# Side-chain swaps in a nanobody modelled against ClpS

The starting design was a 117-residue nanobody directed at bacterial ClpS, the adapter protein of the ATP-dependent Clp protease.

Target sequence: MANDPREREDHEGDLATQKKRKVEKVRRYKVLLHNDNYTTMEFVVLVLVKFFHRTDTEATHIMLSVHHKGSGVAGVYTKDVAETKVTQVQSFARQHGMPLRLSAEPE

Starting design: EVQLVESGGGLVQPGRSLTLSCAASGFTISGRLVGWYRQAPGKQRELVAAIFGTITEYADSVKGRFTISRDNAKNSIYLQMNSLRPEDTALYYCAAILLINPDSTYWGQGTQVTVSS

Numbering runs sequentially along each chain, not by an antibody scheme. The binder's CDR3 lay along the target loop N35–T40, with I100 tucked among target N35, T39, M41, V44 and V66. The backbones of binder L98 and I100 hydrogen-bonded to those of target M41 and T39, while CDR1 and CDR2 rested on the adjoining helices. All structures and outcomes described here are model predictions, plausible but untested by experiment.

## T56K, E57L and L99R

Binder E57 had touched target L64 and hydrogen-bonded to H68, and binder L99 had rested on target Y38 and T40. Binder T56 had no steady partner. Predicted target engagement improved, and the variant became the running best.

R99 hydrogen-bonded to the backbone of target Y38. L57 settled on target T60 and H61, leaving H68 to framework Y37 and L47. Either rearrangement may have helped, whereas K56 still made no steady contact.

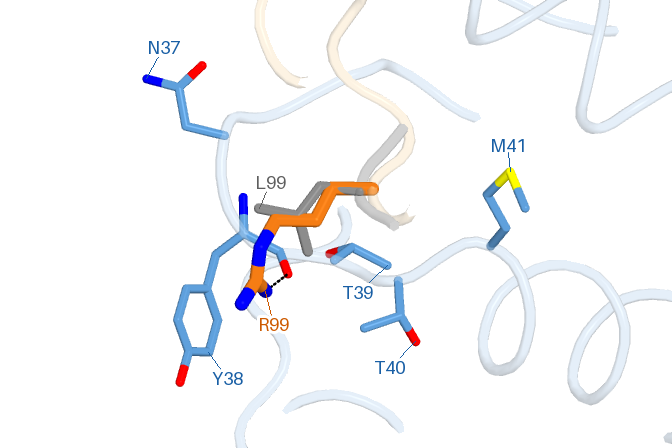
L99R beside target Y38 and T40, with the old side chain gray, the new one orange and target residues blue. Each close-up shows one of several predicted models, with close polar atoms joined by dashes; a bond that most other predictions lack is treated as absent in the text.

## G31A, L57Y and N101H

Binder G31 had no steady contact, L57 lay on target T60 and H61, and N101 hydrogen-bonded to target D36 and N37. According to the prediction, the variant bound worse than the running best.

A31 grazed target E42, H101 lacked the bond to target N37, and neither Y57 nor F52 touched target T60. The bulky tyrosine may have unsettled CDR2.

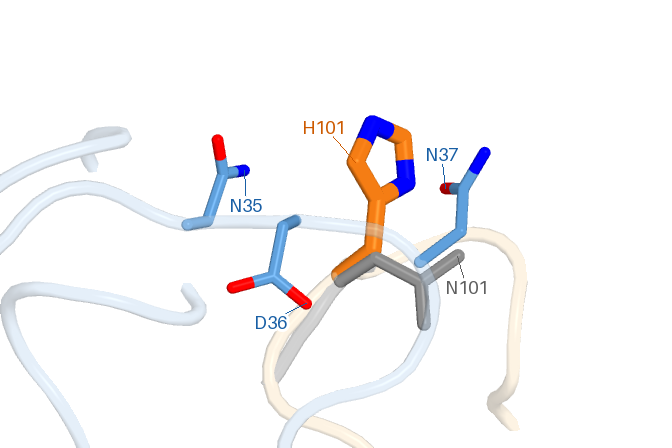
N101H beside target N35, D36 and N37.

## F52L, R99L and T105I

Binder F52 had covered target M41, E42, V45 and T60, while R99 and T105 hydrogen-bonded to target Y38 and H67. With these swaps, the nanobody was expected to bind far less readily.

No reliable pose emerged to explain this, although the swaps removed an aromatic ring and two hydrogen-bonding side chains at once.

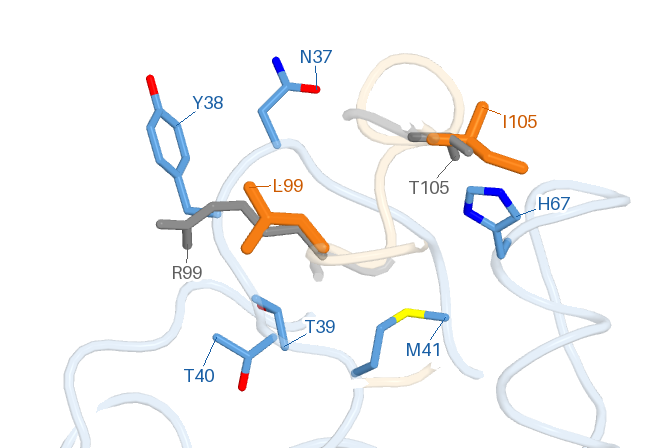
R99L and T105I with target Y38, T40 and H67.

## G31M, L98E and I100L

Binder I100 had filled the hollow around target M41, V44 and V66, L98 had bonded to the M41 backbone, and G31 had been free. Modelled binding was impaired.

The backbone bonds survived and M31 brushed target E42, but binder L100 no longer reached target M41. Leucine's branching may have fitted less well, or E98 may have been unfavorable near acidic target E42.

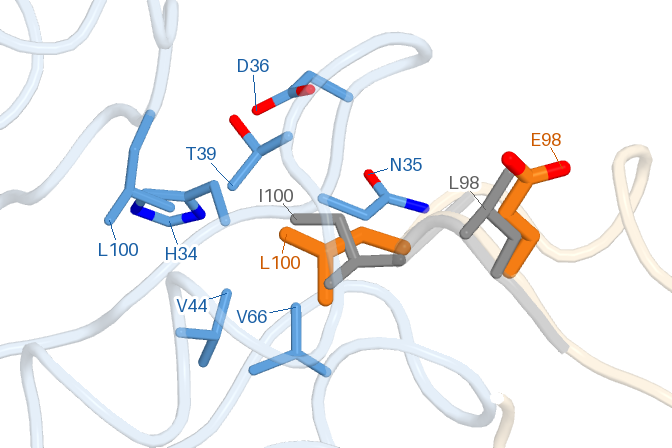
I100L and L98E with target T39, V44 and V66.

## I97N, L98T and R99H

Binder I97 had lain against target M41 and H67, while L98 and R99 bonded to the target backbone. Against the running best, the variant lost on predicted affinity.

N97 and T98 kept their predecessors' contacts, but hydrogen bonds from position 99 to target Y38 and from T105 to target H67 disappeared. Placing polar asparagine against methionine probably added to the cost.

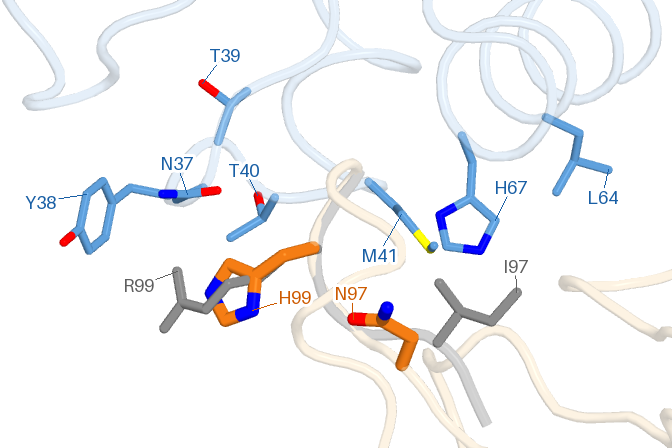
R99H and I97N with target Y38, M41 and H67.

## R99L, N101S and P102S

Binder R99 had bonded to target Y38 and N101 to target D36 and N37, while P102 skimmed target N35 and H67. The computed verdict was a roughly equivalent binder, and the running best was retained.

L99 lay on target Y38 and T40, S101 preserved both hydrogen bonds, and S102 remained marginal. Arginine thus seemed dispensable in this combination.

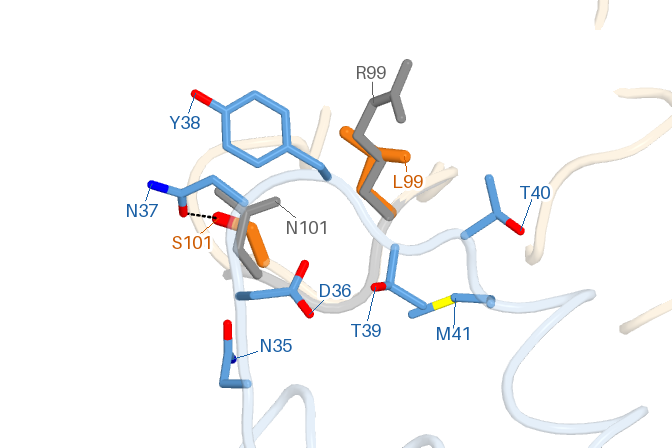
R99L and N101S with target D36, N37 and Y38.

## F52W and R99K

Binder F52 had sat against the target helices, and R99 against target Y38. Predicted engagement fell far below that of the running best.

W52 added target M63, but K99 left target Y38 and L98 lost its backbone bond to target M41. The larger ring may have pried CDR3 out of register, though its effect was not separated from lysine's.

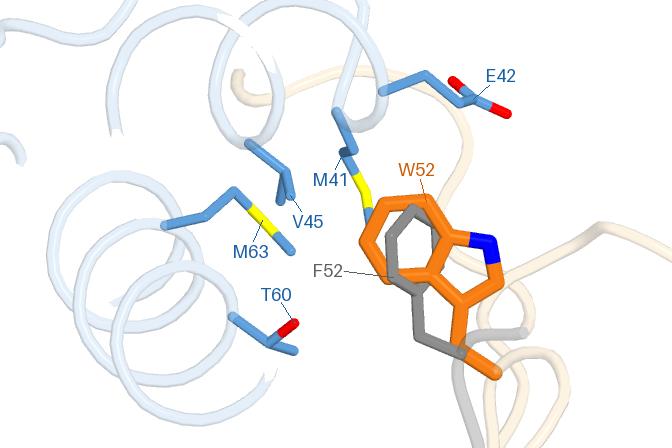
F52W among target M41, E42, V45, T60 and M63.

## I55N and N101K

Binder I55 had touched target D56, and N101 had bonded to target D36 and N37. The variant was predicted to bind far worse than the running best.

It could not be placed with confidence, so crowding of the target loop by the long lysine remained conjecture.

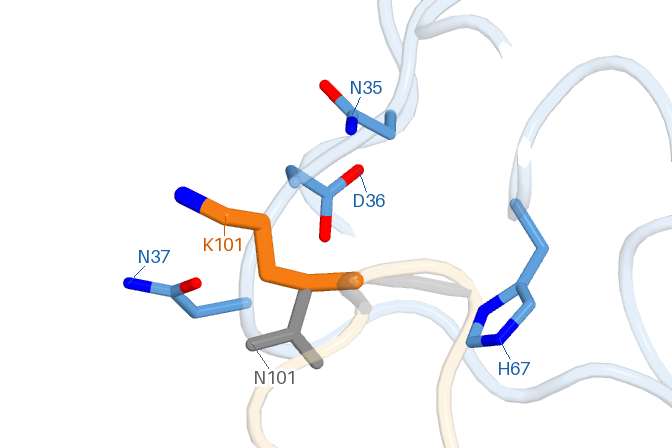
N101K near target N35, D36, N37 and H67.

## L33P and L57T

Binder L33 had contacted target M41 and L64, and L57 target T60 and H61. So altered, the nanobody was expected to bind much less readily.

Its pose was uncertain. Both swaps reduced hydrophobic surface, and proline may also have distorted the CDR1 backbone.

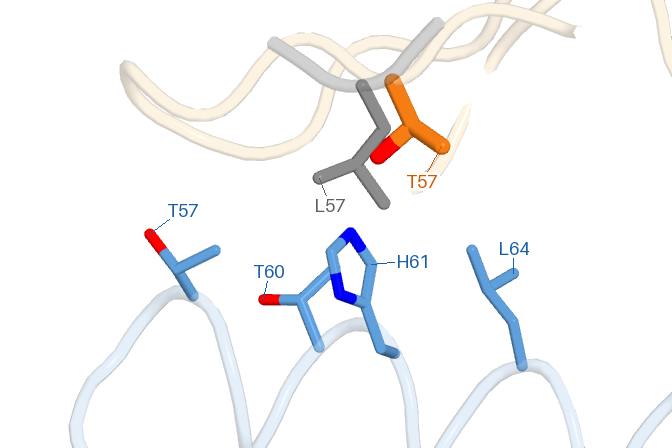
Binder L57T facing target T60, H61 and L64.

## F52L, R99L and I100T

Binder F52 had covered the target helices, R99 had held target Y38, and I100 had occupied the hollow. Binding was impaired in the model.

L52 made only glancing contacts, and L99 shifted to target T40. T100 gained a hydrogen bond to the backbone of target D36 but lost V44, suggesting that a polar bond did not repay the lost hydrophobic packing.

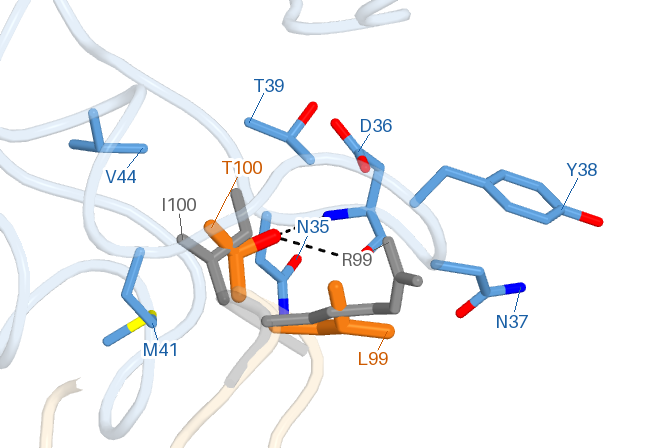
I100T and R99L with target D36, Y38 and V44.

## L57N and R99M

Binder L57 had rested on target T60 and H61, and R99 on target Y38. Against the running best, the variant lost heavily on predicted affinity.

No dependable pose was available. Asparagine may have suited the helix poorly, and methionine could not donate arginine's hydrogen bond.

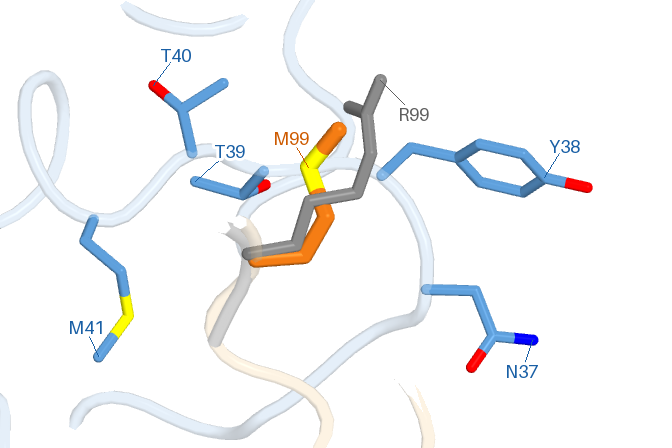
R99M beside target N37, Y38 and T40.

## N101G and P102M

Binder N101 had bonded to target D36 and N37, whereas P102 scarcely reached target N35 and H67. The computed verdict was an improved binder, which became the running best.

G101 kept the backbone bond to target D36, and M102 lay against target H67. Binder D103 took over hydrogen bonding to target N37, and R99 spread onto target N37 and T39. A more flexible turn plausibly let CDR3 settle closer.

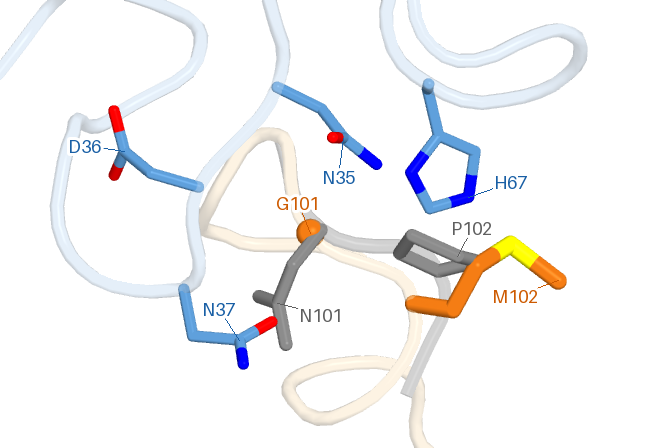
N101G and P102M with target D36, N37 and H67.

## I55K and L98F

Binder I55 had touched target D56 and T57, and L98 had held target M41 through its backbone. Predicted engagement was reduced relative to the running best.

K55 only brushed target T57, F98 added no contact, and D103 left target N37. A new salt bridge from binder R32 to target E42 apparently did not compensate.

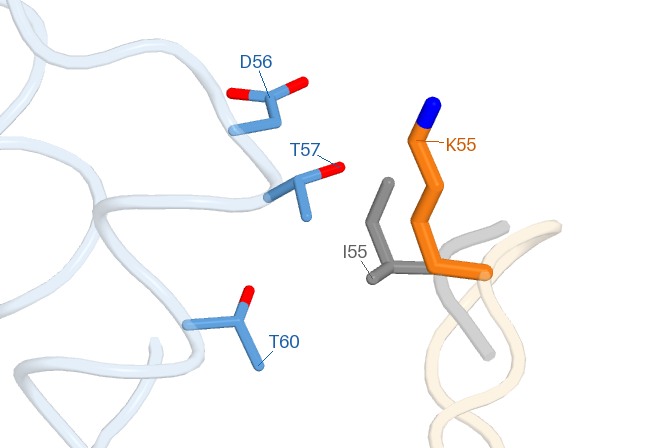
I55K near target D56, T57 and T60.

## L57I, I97L and M102W

Binder L57 had contacted target T60 and H61, I97 target M41 and H67, and M102 target H67. According to the prediction, the variant bound better, and it became the running best.

I57 extended to target L64, W102 spanned target H67 and H68, and L97 kept the same partners. Broader coverage of this helix probably outweighed the withdrawal of binder L33 and F52 from target M41.

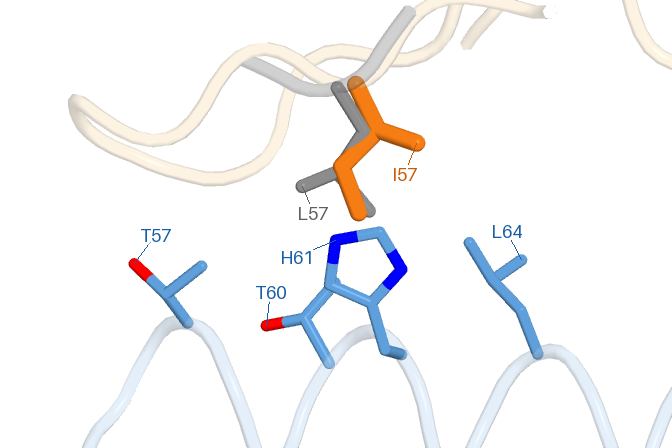
L57I facing target T60, H61 and L64.

## I57T and G101S

Binder I57 had covered target T60, H61 and L64, and G101 had bonded to target D36. With these swaps, the nanobody was expected to bind less readily.

S101 gained hydrogen bonds to target N37 and H67, but binder T57 lost target T60 and S104 left target N37. Since serine had been tolerated earlier, albeit in a different loop sequence, threonine seemed the likelier cause.

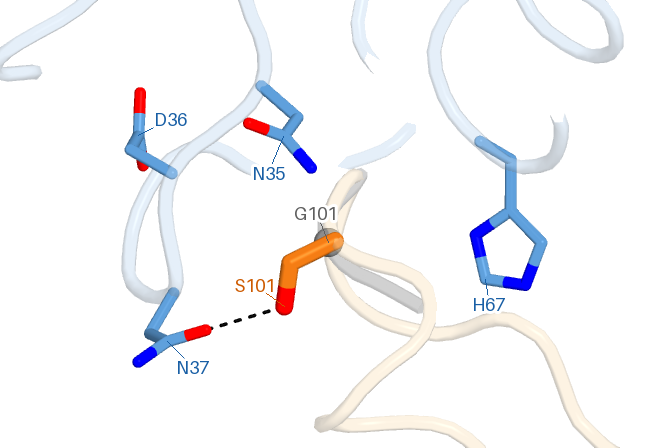
G101S beside target N35, D36, N37 and H67.

## I100Y, W102S and T105L

Binder I100 had filled the hollow, W102 had covered target H67 and H68, and T105 had hydrogen-bonded to H67. Modelled binding was severely impaired.

Y100 reached target H34 and L100 but gave up its backbone bonds to target T39 and H67, probably because it was too large. S102 lost the histidine packing and L105 the hydrogen bond, so all three swaps may have contributed.

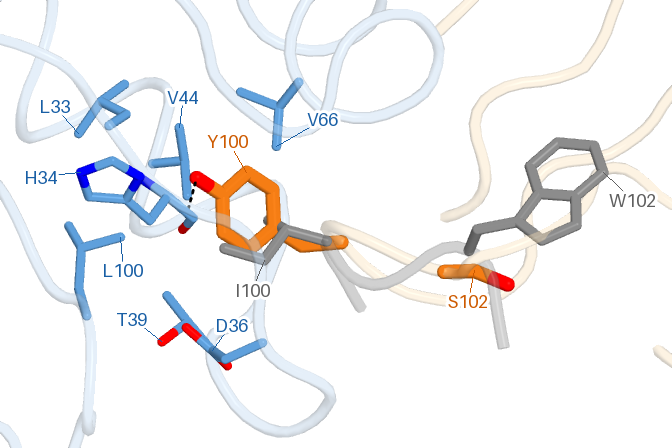
I100Y and W102S with target H34, T39, V44 and V66.

## The resulting design

The best design carried T56K, E57I, I97L, L99R, N101G and P102W, and was predicted to bind far better than the start.

Final sequence: EVQLVESGGGLVQPGRSLTLSCAASGFTISGRLVGWYRQAPGKQRELVAAIFGTIKIYADSVKGRFTISRDNAKNSIYLQMNSLRPEDTALYYCAALLRIGWDSTYWGQGTQVTVSS

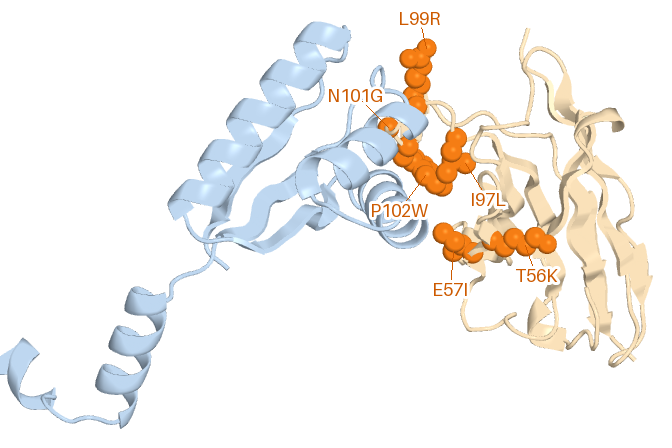
The final complex, with ClpS pale blue, the binder pale orange and side chains differing from the start as orange spheres.

The predictions favored a CDR3 whose backbone paired with target M41, T39 and D36 through positions 98, 100 and 101, with isoleucine at 100 filling the hollow. Around it, they favored leucine at 97, glycine at 101 paired with a large hydrophobic residue at 102, and threonine at 105 bonding to target H67. Arginine at 99 suited target Y38, although leucine was tolerated in one combination. Against the helices, the preferred binder residues were hydrophobic (L33, F52, I55 and I57), with framework Y37 and L47 meeting target H68.

The predictions disfavored variants with polar residues at binder positions 55, 57 or 97, proline at 33, bulky residues at 101, or any tested replacement of F52 or I100. Because the swaps always came in groups, each of these preferences remained an inference.